Student: The target is Na(+)-translocating NADH-quinone reductase subunit F from Negativicutes.

Target sequence: MPQLMTKEEIHEFGLQILSRYLEANAYEIEMMHPNMQMFPHIIAKKNGQLVFIIAATDVYPNKGSFADSEKAALLENAAKFDAQAACAYLGIANAAGAKAKDKELCGKAYKNANFLTDFGGLEFIYFKD

Starting nanobody: QVQLQESGGGLVQAGGSLRLSCAASGRTSGIVLMGWFRQAPGTEREFVAAIFTDSGSTYYADSVKGRFTISIDKAKNTVYLQMNSLKPEDTAVYYCAALVLREGSFPTIYWGQGTQVTVSS

Predicted structure:
């Protein structure tokens, strides 16, 4: 019987997607860990600028999200180290579901399945006036 | 709980050098980033330099690049700040900080008590 990924496994998979994006966009990853409840999930550098990153990954039809209080806390912590703050919101879908045009199967994040990914890049957070 | 103890501050003439030390003790296993901050009277505390404890990668404020060097001795859980070509503008209390990851929460930043650096002209 195929097993579904746990929330932790989905998060770790999302971090792999994010890591590839960061490397492809000239970021250097300075710290990354798999625990979804320990923020930030990644600290990266680009052009001498640090960025603290939190990432959330969910399965079709949902996409990862964070509360406003979580984003504000990330920004406050990053600013103390002269770093930027960013969120990564990721979605994944079972590729077999997409091929078969089967929406229920799209939401089945089976271990070892192939996935389509939905990630629009980092969303930076700034202090407001 | 993490305790940070700074040492090495003092009085030095402009153009001189000082080396600050910060020893971390207690539950140090969650420390991912250590750094130095400074605060002059009537100003906000400002970032000076940081080092990632695992990789050894370093980061500096623009005002100290090329003059200050941060380093770490992992065996002693101690970070150092070598300060060269000191200017009167570098006069401040220097604080060590450690960023500690925590499950179910945002990281905790622990601060040392501070060590005074005074640069005379």
């Amino acid at each position: 019987m195929p097993q579904l990924m746990t929330k932790e496994e989905i998060h770790e998979f999302g971090l792999q997607i994010l890591s590839r994006y960061l490397e492809a966009n000239a970021y250097e990853i300075e710290m990354m860990h798999p625990n979804m409840q320990m923020f930030p999930h990644i600290i990266a550098k680009k052009n001498g600028q640090l960025v603290f990153i939190i990432a959330a990954t969910d399965v079709y039809p949902n996409k990862g999200s964070f509360a406003d209080s979580e984003k504000a806390a990330l920004l406050e912590n990053a600013a103390k180290f002269d770093a930027q703050a960013a969120c990564a919101y990721l979605g994944i879908a079972n590729a077999a579901g997409a091929k078969a045009k089967d929406k229920e199967l799209c939401g089945k994040a089976y271990k070892n399945a192939n996935f389509l990914t939905d990630f629009g890049g980092l969303e930076f957070i700034y202090f407001k006036d | 709980q993490v305790q940070l103890q700074e040492s090495g501050g003092g009085l030095v003439q402009a153009g001189g050098s000082l080396r600050l030390s910060c020893a971390a003790s207690g539950r140090t296993s969650g420390i991912v980033l250590m750094g130095w901050f400074r605060q002059a009277p009537g100003t906000e505390r400002e970032f000076v330099a940081a080092i990632f404890t695992d990789s050894g990668s370093t980061y500096y404020a623009d005002s100290v690049k090329g003059r200050f060097t941060i380093s770490i001795d992992k065996a002693k859980n101690t970070v150092y700040l070598q300060m060269n070509s000191l200017k009167p503008e570098d006069t401040a209390v220097y604080y060590c900080a450690a960023l500690v990851l925590r499950e179910g929460s945002f990281p905790t930043i622990y601060w040392g008590q501070g060590t005074q650096v005074t640069v005379s002209s």

All structures and outcomes here are computed predictions, not measurements.

Numbering sequentially along each chain, what does P107A in the binder's CDR3 do?

Tutor: The model makes this design more likely to bind, so it becomes the working design. Pro107 rests against target Pro40 and Asn77. Ala107 instead forms backbone hydrogen bonds with target Phe39 and Asn77, and binder Ser105 also pairs with the Phe39 backbone. Proline lacks an amide hydrogen, so replacing it probably frees the loop to pair this way.

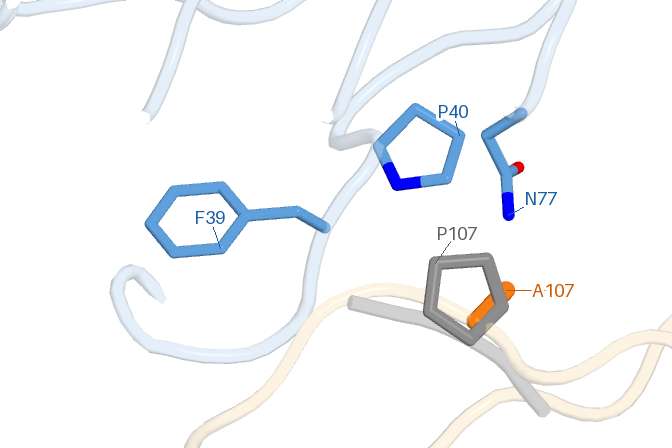
P107A, with the old side chain gray, the new one orange, and target Phe39, Pro40 and Asn77 blue. Each close-up shows one of several predicted models, with close polar atoms joined by dashes; the text counts only contacts that most of the models share.

Student: What about F106P, next door?

Tutor: Binding is predicted to be less likely, and Phe106 stays. Its ring lies against target Phe39, Glu70, Ala73 and Leu74, whereas proline finds no lasting contact here. Binder Ser105 and Ala107 also lose their backbone bonds to Phe39.

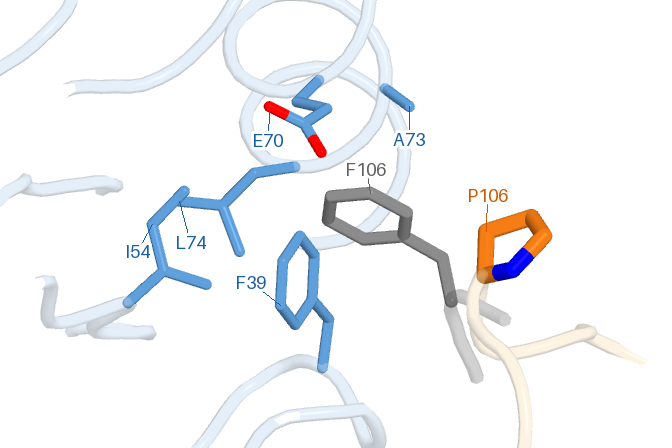
F106P beside target Phe39, Glu70, Ala73 and Leu74.

Student: And I109W, further along CDR3?

Tutor: By the model, it is far less likely to bind. Tryptophan keeps isoleucine's contacts with target Lys80 and Phe81 and adds a hydrogen bond to Asn77. Its bulk may displace neighbors, though: binder Phe47 and Ala50 now meet Phe81, while Leu99 loses it.

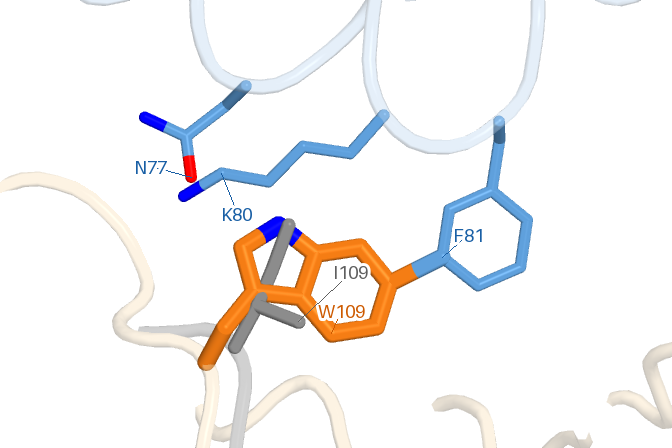
I109W with target Asn77, Lys80 and Phe81.

Student: How does A107V fare?

Tutor: The predicted chance of binding falls sharply, so alanine remains. Valine keeps the backbone bond to target Phe39 and touches Pro40 and Asn77, but loses the hydrogen bond to Asn77. A branched side chain seems too large for this close approach.

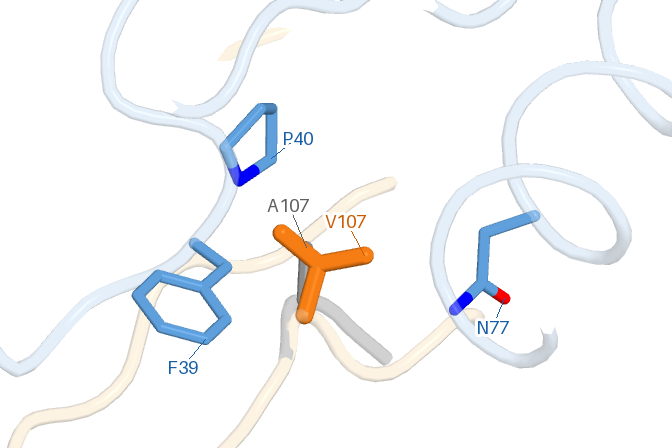
A107V near target Phe39, Pro40 and Asn77.

Student: What happens with L99V, early in CDR3?

Tutor: The model finds it much less likely to bind. Leucine reaches both Phe52 and Phe81 on the target, while the shorter valine reaches only Phe81. Spanning this aromatic patch apparently takes leucine's length.

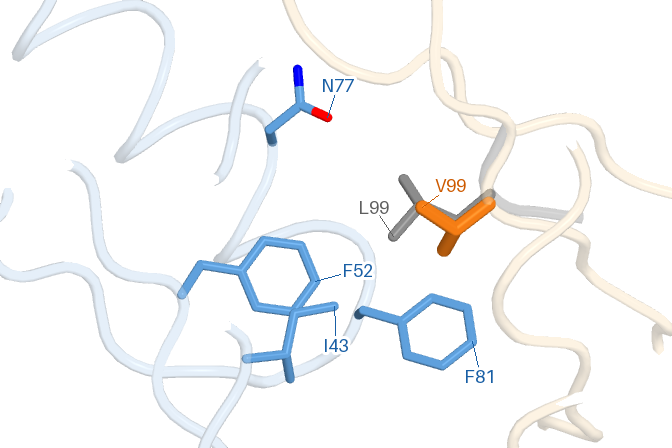
L99V among target Ile43, Phe52, Asn77 and Phe81.

Student: The binder has its own Phe52, in CDR2. What does F52K do?

Tutor: It makes binding far less likely in the prediction. The ring covers target Glu30, Ile43 and Leu50, but lysine touches Glu30 and Met31, leaving the hydrophobic pair. A positive charge near Glu30 does not appear to compensate.

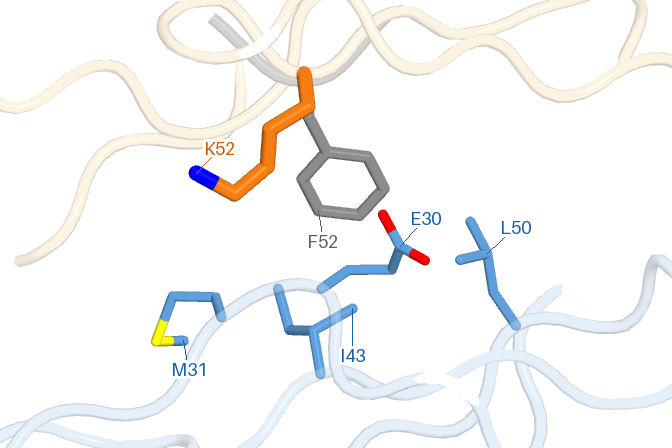
Binder F52K with target Glu30, Met31, Ile43 and Leu50.

Student: Back in CDR3, what about F106D?

Tutor: This design is much less likely to bind, by the model. Aspartate only grazes target Phe39 and Ala73, and its charge probably suits that largely nonpolar surface poorly. Binder Tyr59 also loses its hold on target Glu30.

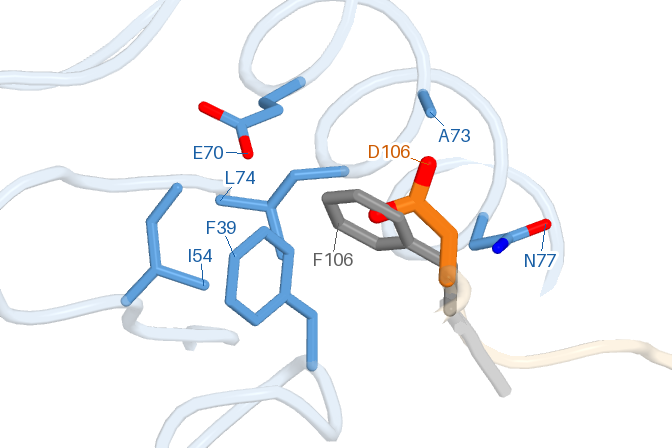
F106D facing target Phe39, Glu70, Ala73 and Leu74.

Student: What comes of S55G/F106K/A107I, spanning CDR2 and CDR3?

Tutor: Modelled binding becomes far less likely. Gly55 gives up serine's faint touch on target Glu30, and Lys106 merely brushes Phe39. Ile107 lies against target Phe39, Pro40, Phe52, Leu74 and Asn77, but without alanine's backbone bonds. This round cannot apportion blame among the replacements.

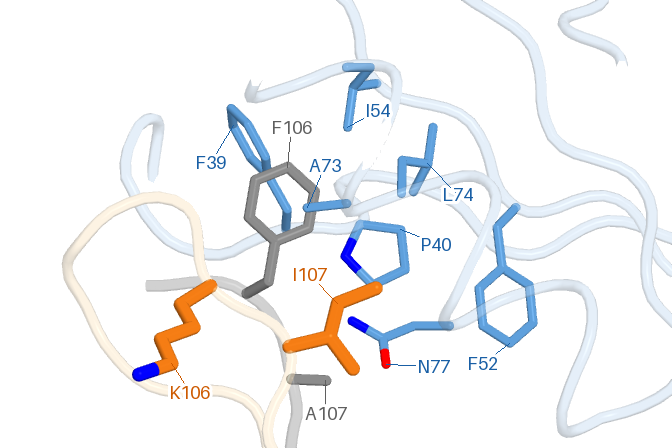
F106K/A107I with target Phe39, Pro40, Phe52, Leu74 and Asn77.

Student: And F52Y in the binder's CDR2?

Tutor: The model rates it far less likely to bind, so the working design still carries only P107A. The nanobody shifts on the target, and tyrosine holds no stable contact in place of those with target Glu30, Ile43 and Leu50. The added hydroxyl may not fit the original site.

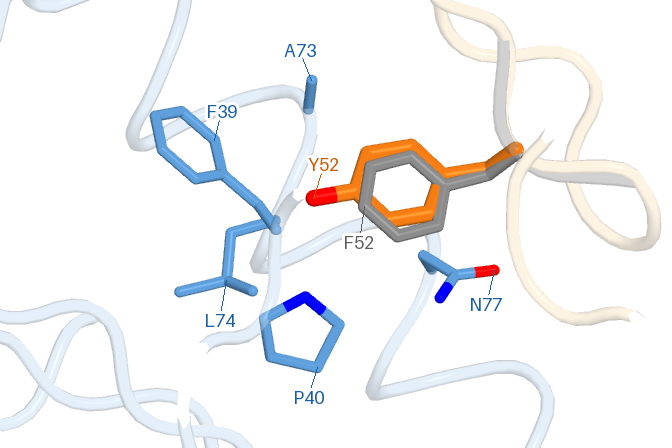
F52Y, with the old binder overlaid on the new pose, near target Phe39, Pro40, Ala73, Leu74 and Asn77.

Student: What does Y59T do, also in CDR2?

Tutor: Binding is more likely, by the model, and Y59T joins the working design. Tyrosine hydrogen-bonds to target Glu30 and touches Lys45 and Leu50. Threonine keeps Leu50 and bonds to the backbone of target Gly48, while binder Ser57 and the Thr58 backbone gain hydrogen bonds to Lys45. The smaller residue may let this strand settle closer.

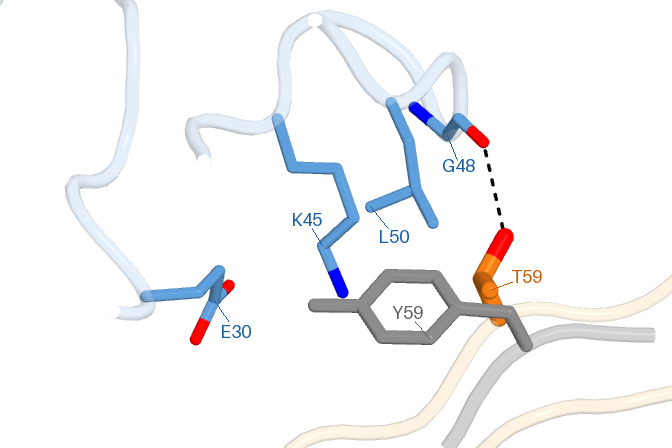
Y59T with target Glu30, Lys45, Gly48 and Leu50.

Student: How about S105G in CDR3?

Tutor: The predicted likelihood of binding is essentially unchanged, and serine stays. Both residues pair with target Gln37 and Phe39 through the backbone, which suggests that the side chain matters little.

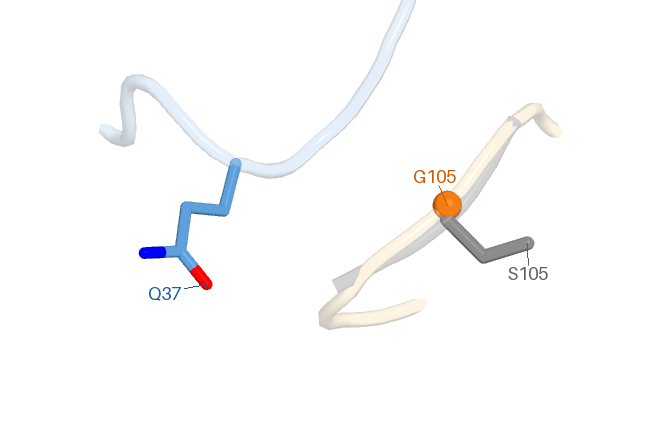
S105G beside target Gln37.

Student: What about F52L/A97K/F106D, across CDR2 and CDR3?

Tutor: That combination is predicted to be far less likely to bind. Beforehand, binder Phe52 and Phe106 cover their hydrophobic patches and Ala97 just reaches target Phe81. Afterwards the model cannot place the nanobody reliably, so there are no new contacts to interpret. F106D is unfavorable alone, but the other replacements are not isolated.

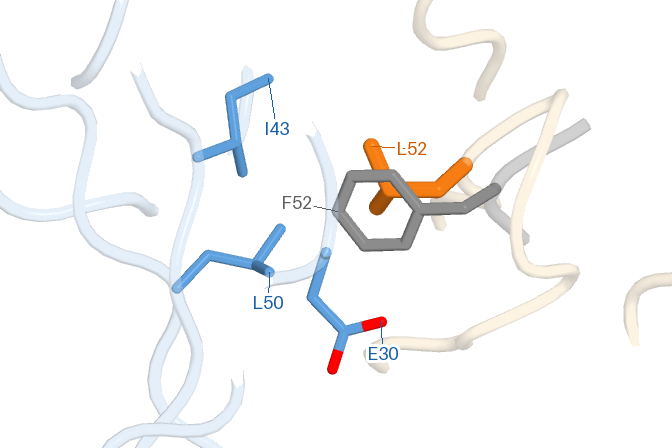
Binder F52L with target Glu30, Ile43 and Leu50.

Student: Turning to CDR1, what does L33I do?

Tutor: It leaves the design less likely to bind in the model. Both isomers touch target Phe81, while binder Thr59 loses its bond to target Gly48. The local contacts do not explain the result.

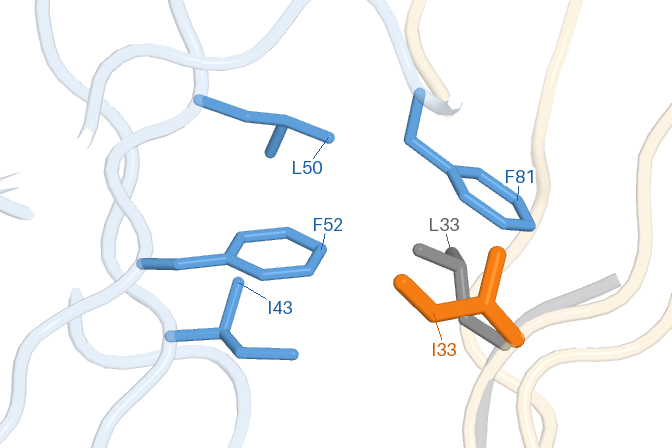
L33I among target Ile43, Leu50, Phe52 and Phe81.

Student: And nearby G35L?

Tutor: Predicted binding is much less likely. Leucine presses on target Phe81, which glycine hardly reaches, but binder Leu33 loses Phe81, framework Phe37 loses target Lys80, and the Thr59 bond to target Gly48 disappears. The added bulk probably crowds an occupied site.

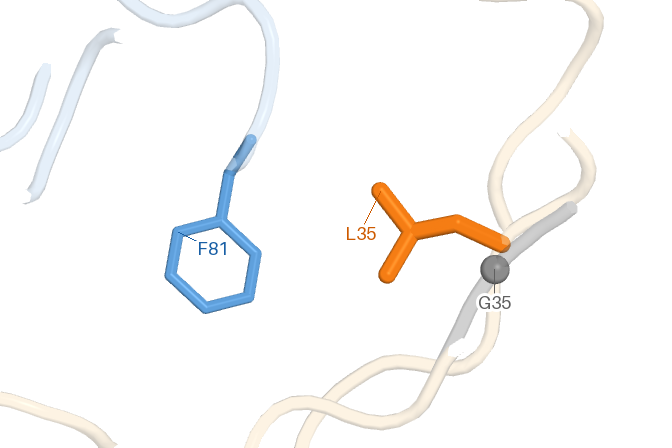
G35L beside target Phe81.

Student: What happens with F52I/S105G/F106P?

Tutor: Together they make binding more likely, by the model, and all enter the working design. Ile52 preserves the contacts with target Glu30, Ile43 and Leu50, and Gly105 keeps the backbone bonds to Gln37 and Phe39. Pro106 touches target Phe39 and Ala73, a smaller footprint than phenylalanine's. Elsewhere, binder Leu33 gains target Phe52 and binder Phe47 gains Phe81, although Thr59 loses its Gly48 bond.

Alone, on earlier working designs, F106P is unfavorable and S105G neutral. Flexible glycine may help the loop accommodate proline, but no single replacement can be credited.

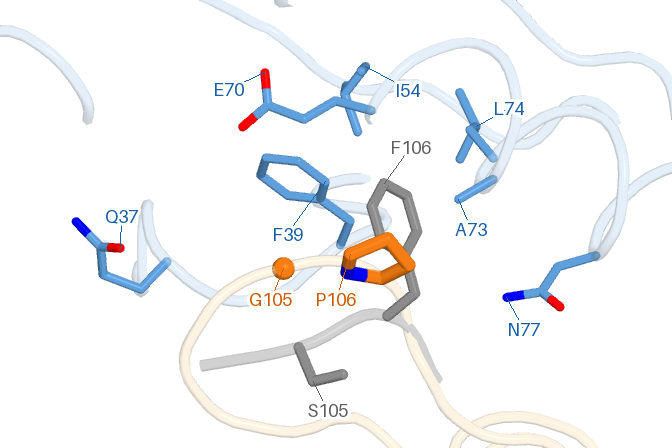
S105G/F106P with target Gln37, Phe39, Glu70, Ala73 and Leu74.

Student: How does A107V behave in this altered loop?

Tutor: The model again makes it far less likely to bind. Valine touches target Asn77 but loses the backbone bonds to both Phe39 and Asn77, reinforcing the inference that space here is tight.

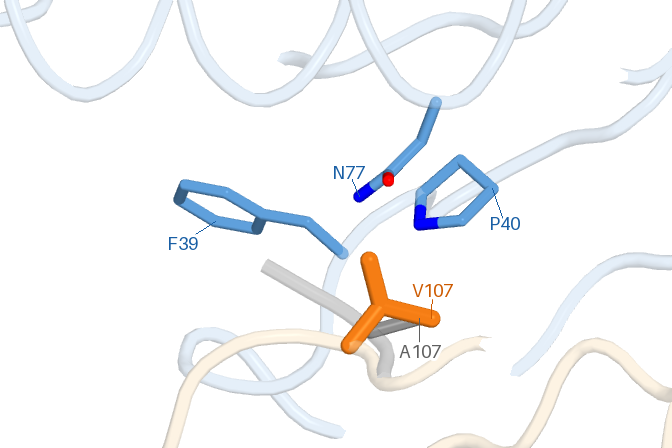
A107V alongside target Phe39, Pro40 and Asn77.

Student: And L99V on this working design?

Tutor: Binding comes out less likely in the prediction, so leucine stays. Leu99 spans target Phe52, Asn77 and Phe81, while valine retains only Phe81. Reach again seems to matter.

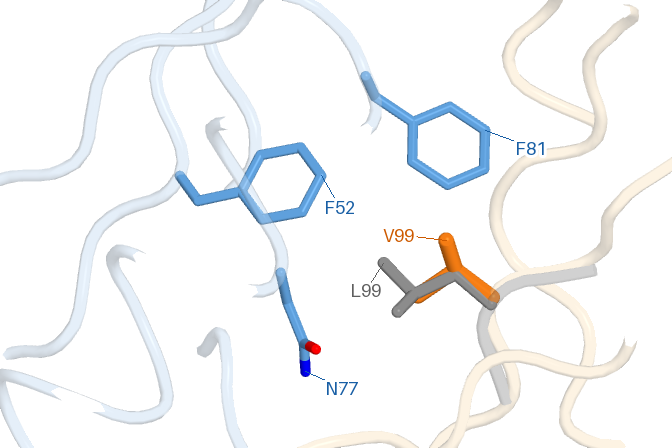
L99V with target Phe52, Asn77 and Phe81.

Student: Which design is best overall?

Tutor: The one carrying F52I/Y59T/S105G/F106P/P107A. The model places it confidently and finds it far more likely to bind than the starting nanobody.

Final sequence: QVQLQESGGGLVQAGGSLRLSCAASGRTSGIVLMGWFRQAPGTEREFVAAIITDSGSTTYADSVKGRFTISIDKAKNTVYLQMNSLKPEDTAVYYCAALVLREGGPATIYWGQGTQVTVSS

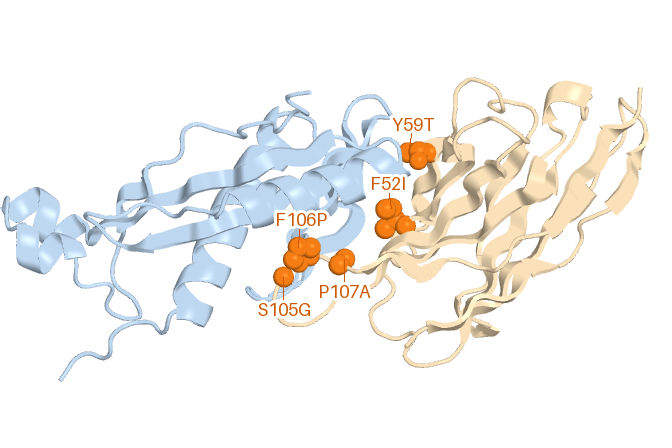
The final complex, with the target pale blue, the binder pale orange and the changed side chains as orange spheres.

Student: What does this target want from a binder?

Tutor: The predictions favor a CDR3 that pairs with the target's backbone, with binder Gly104, Gly105 and Ala107 running along target Gln37 and Phe39. Position 107 does best small and with a free backbone amide. Position 106 suits a nonpolar ring, either phenylalanine or, in the company of Gly105 and Ile52, proline.

Around target Phe81, they favor the hydrophobic set of binder Leu33, Phe37, Phe47, Leu99 and Ile109, with both leucines reaching target Phe52. In CDR2, they favor phenylalanine or isoleucine at 52 over target Ile43 and Leu50, threonine at 59, and polar neighbors that hydrogen-bond to target Glu30 and Lys45.

The model argues against charge at binder positions 52 and 106, tyrosine at 52, branching at 107, isoleucine at 33, a shorter residue at 99, and extra bulk at 35 or 109. A larger side chain can gain contacts of its own and still make predicted binding less likely.